User: The target is the co-chaperonin GroES, from Bacteria candidate phyla.

Target sequence: MTNKAQLTPLEDHILIEAIEEENKTRSGILLPDNKEKPSKGRVVAVGNGKILDNGNRAPIDVKVGDIVYFTKYAPDELDVDGTKYLVIKQSSILAKQ

Starting antibody Fv, numbered sequentially along each chain: VH: EVQLQQSGAELVRPGALVKLSCKASGFKSTSGFDHWVKQRPEQGLELIGWIYPSTGATIYDPKFQDKASITADTSSNTAYLQLSSLTSEDTAVYYCARLDLSARFYWGQGTTLTVSS VL: DIKMTQSPSSMSASLGESVTITCKASRDISDFVSWYQQKPWKSPKTLIYYGKKLADGVPSRFSGSGSGQDYSLTISSLESDDTATYYCLQYLSTDVTFGSGTKLELK

Backbone model:
Amino acid sequence: MTNKAQLTPLEDHILIEAIEEENKTRSGILLPDNKEKPSKGRVVAVGNGKILDNGNRAPIDVKVGDIVYFTKYAPDELDVDGTKYLVIKQSSILAKQ
Amino acid sequence: EVQLQQSGAELVRPGALVKLSCKASGFKSTSGFDHWVKQRPEQGLELIGWIYPSTGATIYDPKFQDKASITADTSSNTAYLQLSSLTSEDTAVYYCARLDLSARFYWGQGTTLTVSS
Amino acid sequence: DIKMTQSPSSMSASLGESVTITCKASRDISDFVSWYQQKPWKSPKTLIYYGKKLADGVPSRFSGSGSGQDYSLTISSLESDDTATYYCLQYLSTDVTFGSGTKLELK
């Protein structure tokens, strides 16, 4: 009944839900890791920007709903109430669409 | 088993306010983007806006910025669409739709709103 | 704002035939397209999502294809129950946008 956010990233952190890619078959055959293929996800929260030396905040270049690309090792995993989120700094996002 | 169940039909007068609901059940995750969509008779669909309930973030199509208010209650897995200052142009079927983590839309059954004097 | 140009606006076909409906996006949408069926007085039913994934319970005679800006829905072996209006939508952007629809009638 409220629009209250439950998880707010700090500074230049971005909260992402990964978009599922087929990394293994239904038969249980595990596909090899492909470290060079970027992962993608949809942004679900953004921070207010990194605090700069002059006290201002750097802008955040992505917004909620954007599709973003990043390397598999860039984000940290965060599990909140059974939901897995990816947390990443803006500088580690390769591209948005 | 996966279902979006919308509230019942509404018949209201111009100038009134109405609040429509969309209850999700059978989903493995409460994550997703809950959309509200308007369809006037024999016309296509137009987006009103959406909410991401886990963070409360919302987006509205500019045409509905001053007409609609979208909220959600995560404890009951229910999204709401409030429409204000109703006119005959608001007579339509309103659908909710959830975009889940697999990038699939699920549709509710629709709620008919009739604004008549 | 990403425009979806859907064609044709209507078509007629016979039982057992195959038909193809197209949508062109105003820019690359990277397979973020869904196709849905709507019958009169009924809610939309998702057929295809994420470009070519078949929704649960949808017959395999429905298929999606395309990439980039150009996407198609193919319905093979048409049945009488396929009389409906078919729509594409894109959901790459935060503003979801819809095609204008294709009304399919069986002869």

Expert: Every structure and effect described here is a computed prediction, not a measurement.

User: What does light L92F do?

Expert: Predicted affinity falls. In CDR-L3, the leucine rests against target I67 and Q97, whereas the mutant has no reliable docking position. The rigid ring may be too bulky here.

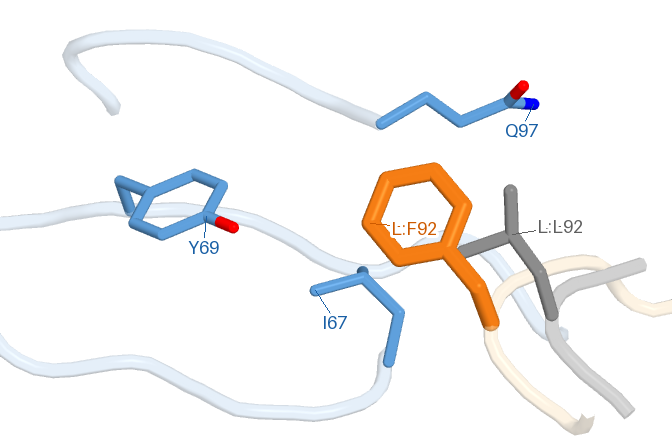
Light L92F beside target I67, Y69 and Q97, with the old side chain gray, the new one orange and target residues blue. These views use one predicted model apiece and draw its polar contacts as dashes; a bond that most other predictions lack is treated as absent in the text.

User: And light F32V?

Expert: It is predicted to weaken binding. This CDR-L1 phenylalanine covers target I19 and I67, and with valine the complex is uncertain. Valine is also hydrophobic but probably too short to span both isoleucines.

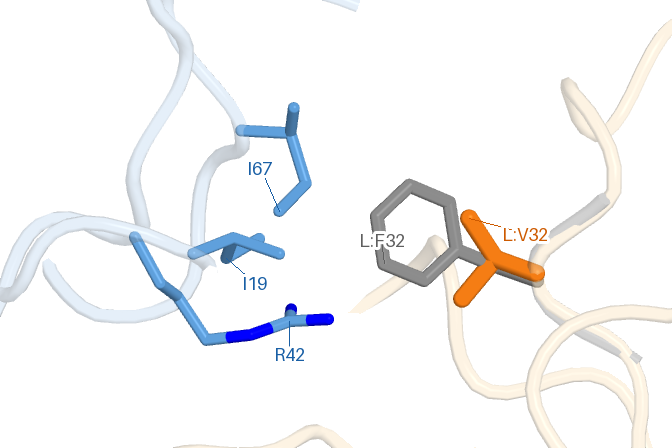
Light F32V overlaid on the reference pose, with target I19, R42 and I67.

User: How does heavy S29A fare?

Expert: It ranks about the same. The CDR-H1 serine only grazes target T83, and alanine has no lasting contact. Heavy T55 gains packing on target A45, while heavy S31 loses its hydrogen bond to target E17. The starting design remains the reference.

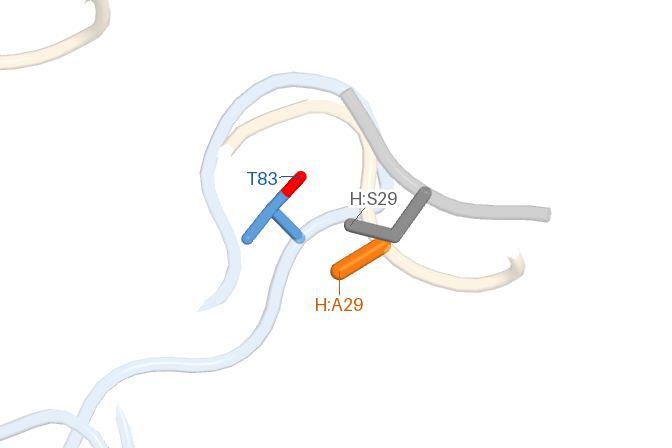
Heavy S29A near target T83.

User: What about light D28S?

Expert: Predicted affinity hardly moves. The CDR-L1 aspartate just brushes target Q97 and serine makes no consistent contact, so the charge seems to contribute little.

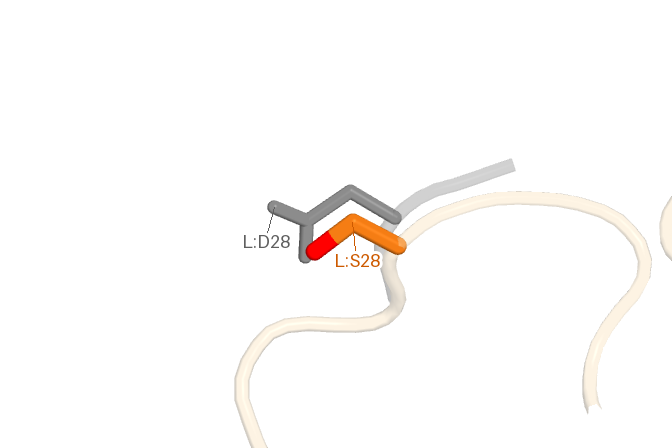
Light D28S, with no target residue close enough to draw.

User: And light S30E, in the same loop?

Expert: Predicted binding is weaker. The serine hydrogen-bonds to target Q97, and the mutant does not dock convincingly. A longer, charged side chain may be unable to reproduce that short-range bond.

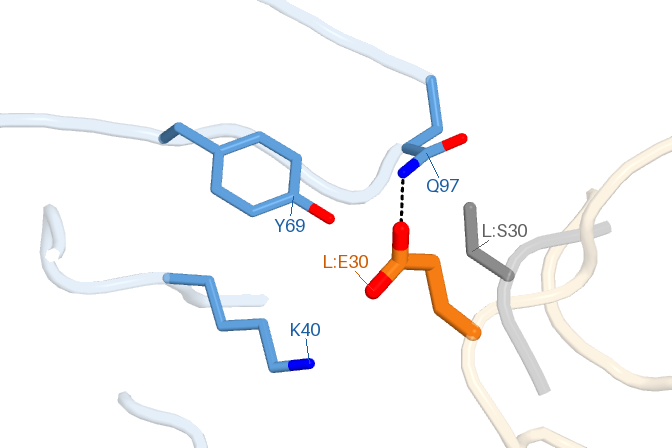
Light S30E with target K40, Y69 and Q97.

User: What happens with heavy S102R?

Expert: The ranking is essentially unchanged. This CDR-H3 serine has no stable partner, while arginine forms a salt bridge with target E20. The cost of taking both charges out of water may cancel the benefit, and the edit is not kept.

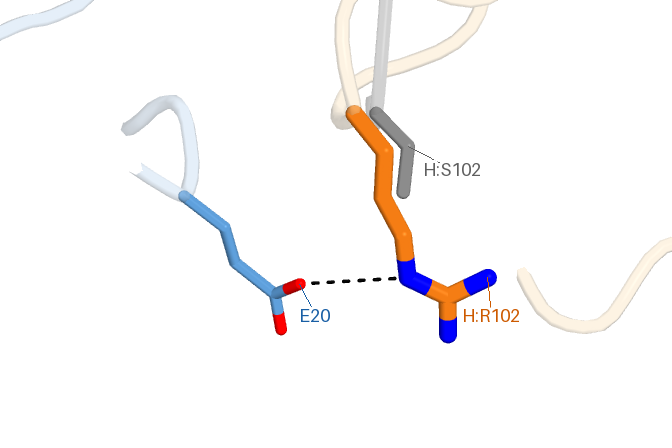
Heavy S102R with target E20.

User: What does light L92D give?

Expert: It is predicted to impair binding. Leucine's packing against target I67 and Q97 gives way to an uncertain complex. Plausibly, a carboxylate is poorly tolerated beside the nonpolar isoleucine.

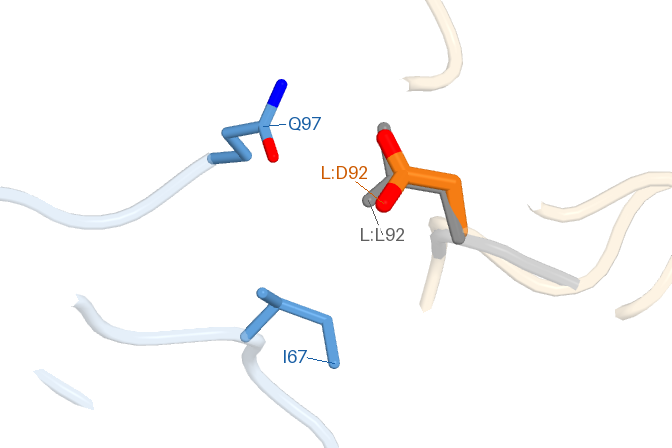
Light L92D overlaid on the reference pose, with target I67 and Q97.

User: How about heavy W50L?

Expert: The mutant ranks worse. The CDR-H2 tryptophan lies against target V64, and leucine yields no dependable pose. The broad indole probably supplies a surface that leucine cannot match.

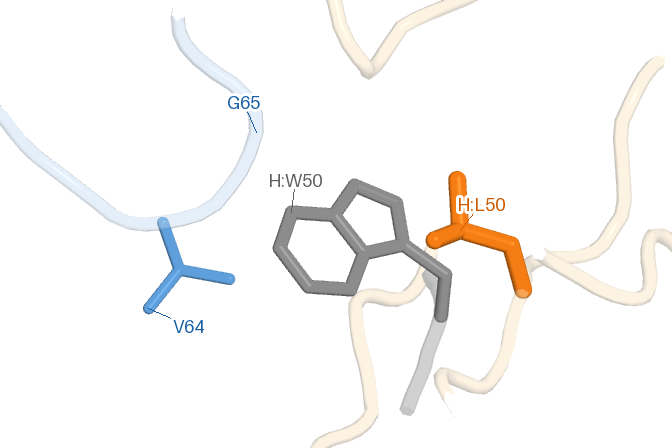
Heavy W50L with target V64 and G65.

User: And heavy F33D?

Expert: Predicted affinity falls. The CDR-H1 ring packs against target R42 and V44, and with aspartate the placement becomes unreliable. Although aspartate could in principle pair with the arginine, the site appears to favor a large nonpolar face.

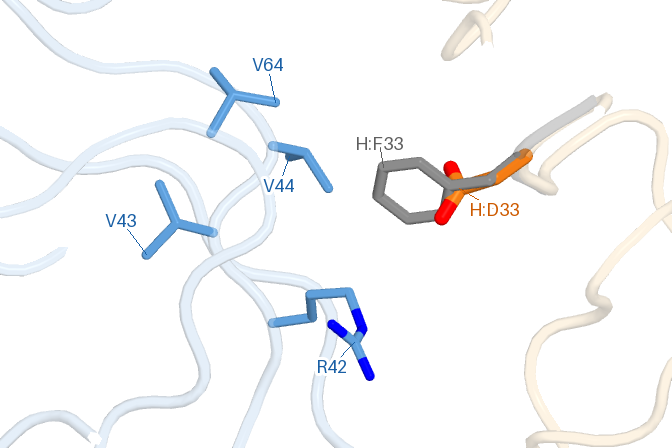
Heavy F33D overlaid on the reference pose, with target R42, V43, V44 and V64.

User: What is the effect of heavy T55Y?

Expert: It is predicted to weaken binding. This CDR-H2 threonine hydrogen-bonds to the backbone of target V44, and the mutant finds no convincing fit. Tyrosine's hydroxyl sits much farther out, so it likely cannot make that bond.

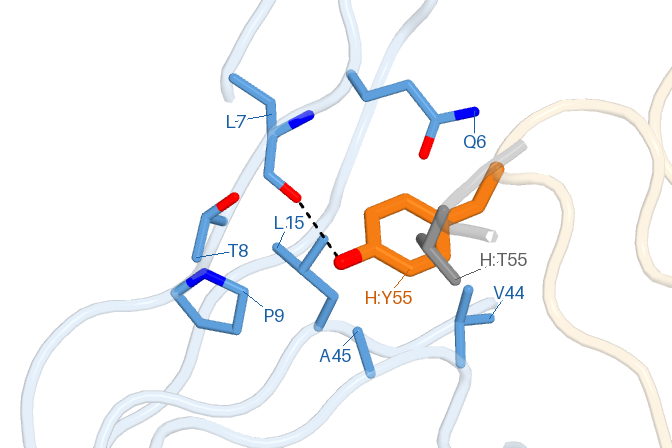
Heavy T55Y with target residues including Q6, V44 and A45.

User: And heavy L101G?

Expert: Predicted binding stays about level. The CDR-H3 leucine packs against target E17, while glycine only skims target E17, A18, I19 and E20. The leucine side chain seems dispensable, but the reference is still the starting design.

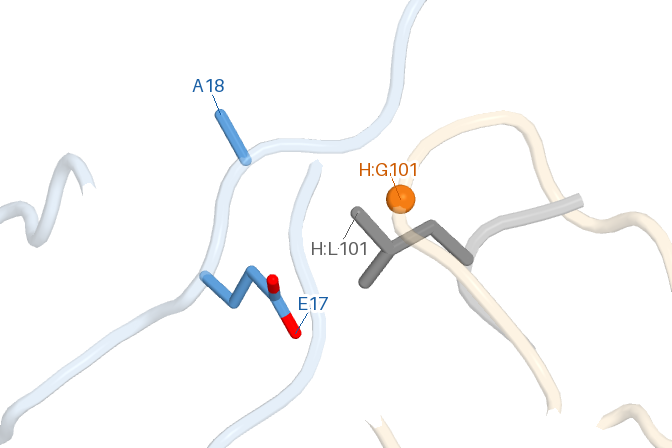
Heavy L101G with target E17 and A18.

User: What does light Y91S do?

Expert: Predicted affinity rises, and this mutant becomes the reference. Both residues at this CDR-L3 position hydrogen-bond to target R42 through their own backbone. Elsewhere, heavy L101 gains a backbone-to-backbone bond with target E20, and heavy S102 also bonds to E20, while light F32 loses its packing on target I19. Removing the ring may let CDR-H3 settle against the target.

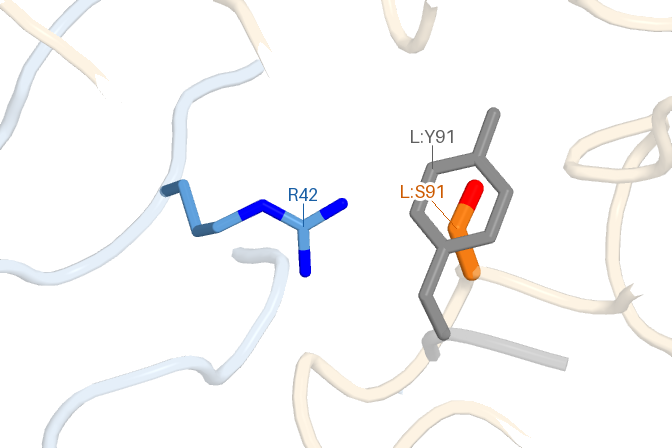
Light Y91S with target R42.

User: How does heavy S54G compare?

Expert: It ranks about level with the reference and is not kept. Serine and glycine alike make only glancing contact from CDR-H2 with target Q6 and Y85. Heavy Y52 picks up packing on target E17, with no evident benefit.

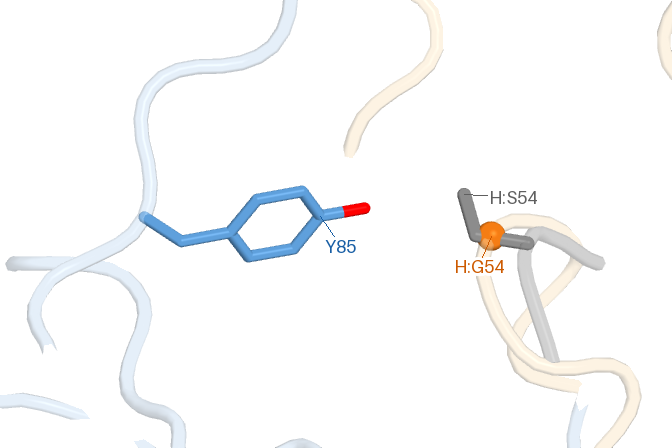
Heavy S54G near target Y85.

User: What about heavy L101P?

Expert: It is predicted to strengthen binding and joins light Y91S in the reference. Leucine packs on target E17 and shares a backbone bond with target E20, whereas proline only brushes the stretch from E17 to E20. Heavy S102 also loses its bond to E20, but light F32 and light Y50 gain packing on target I19. Since glycine made no difference earlier, proline may help by stiffening the loop.

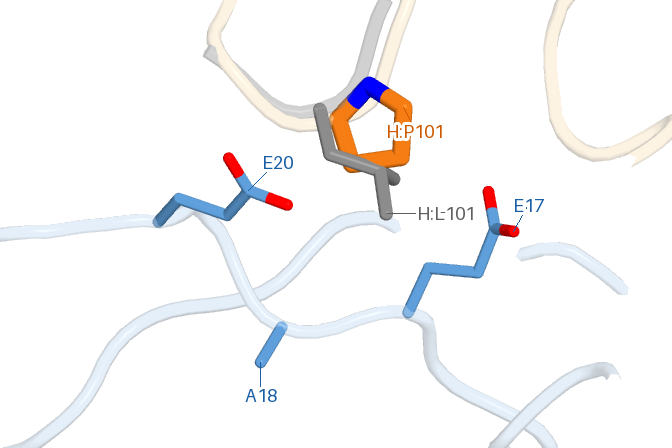
Heavy L101P with target E17, A18 and E20.

User: And heavy A103Q + light L92A?

Expert: Together they are predicted to improve binding, and both enter the reference. In CDR-H3, alanine has no regular contact, while glutamine packs on target I19 and hydrogen-bonds to target R42. At light 92, leucine's packing on target I67 and Q97 dwindles to a graze, and its backbone bond to R42 goes.

Heavy T30 gains a hydrogen bond to target T83, and heavy F33 and heavy W50 gain packing on target E17 and G65, respectively. Lost are heavy S31's bond to target E17, heavy F33's packing on target V64 and light F32's on target K40. Neither edit is tested alone, so neither can take the credit. Still, leucine's packing appears expendable here, which suggests that phenylalanine and aspartate suffered from bulk and charge.

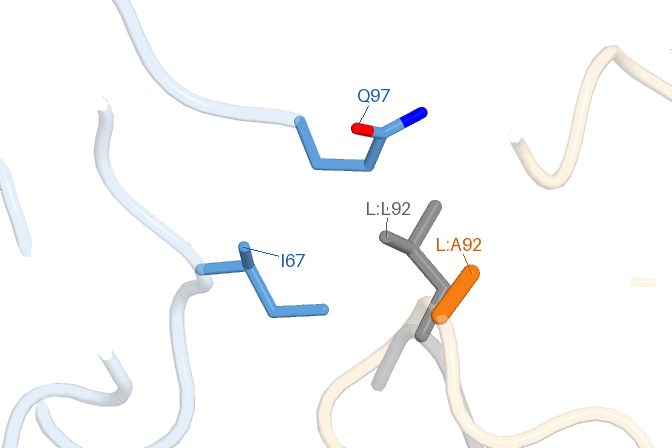
Light L92A, one of the paired edits, with target I67 and Q97.

User: What does heavy F33H do?

Expert: Predicted binding is far weaker. Phenylalanine packs against target E17, R42 and V44, but histidine merely grazes R42. Heavy Y52 loses its hydrogen bond and packing with target E17, and heavy T55 its bond to the target V44 backbone. New backbone bonds from heavy G32 to target E17 and heavy T55 to target Q6 do not compensate. As with aspartate, a smaller, more polar residue seems unable to anchor this patch.

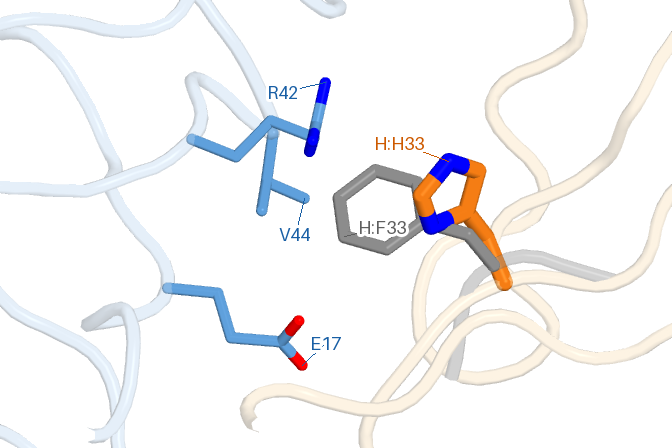
Heavy F33H with target E17, R42 and V44.

User: Which design is best overall?

Expert: The one carrying light Y91S + light L92A + heavy L101P + heavy A103Q. It ranks far better than the start, and its interface is predicted with confidence.

Final sequences: VH: EVQLQQSGAELVRPGALVKLSCKASGFKSTSGFDHWVKQRPEQGLELIGWIYPSTGATIYDPKFQDKASITADTSSNTAYLQLSSLTSEDTAVYYCARLDPSQRFYWGQGTTLTVSS VL: DIKMTQSPSSMSASLGESVTITCKASRDISDFVSWYQQKPWKSPKTLIYYGKKLADGVPSRFSGSGSGQDYSLTISSLESDDTATYYCLQSASTDVTFGSGTKLELK

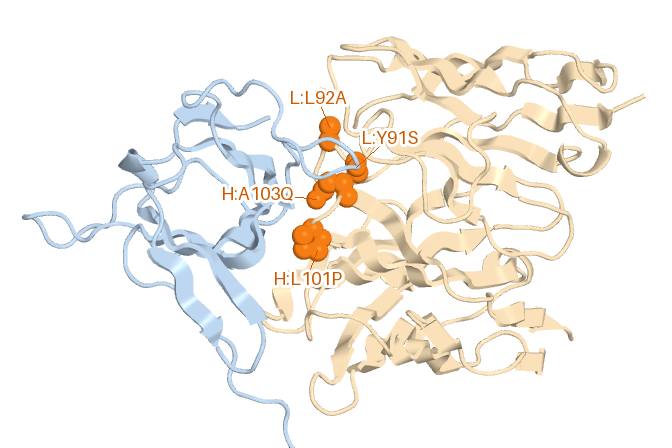
The final complex, with the target pale blue, the binder pale orange and the changed side chains as orange spheres.

User: What does this target want from a binder?

Expert: The predictions favor large, nonpolar aromatic faces on its strands: heavy F33 on target E17, R42 and V44, heavy W50 on target V64 and G65, and light F32 on target I19 and I67. They also favor short hydroxyl side chains at heavy T55, bonding to the target V44 backbone, and light S30, bonding to target Q97. Heavy Y52 and light Y50 add hydrogen bonds to target E17 and to target E21 and K40, respectively, though neither is varied.

Around target R42 and I19 they prefer a small serine at light 91, proline at heavy 101 and, as a pair, glutamine at heavy 103 with alanine at light 92. The edits tried at heavy 29, 54 and 102 and light 28 matter little, even with an added salt bridge. They argue against shrinking the three aromatic anchors, putting polar residues at heavy 33, lengthening heavy T55 or light S30, and placing a bulky ring or negative charge at light 92.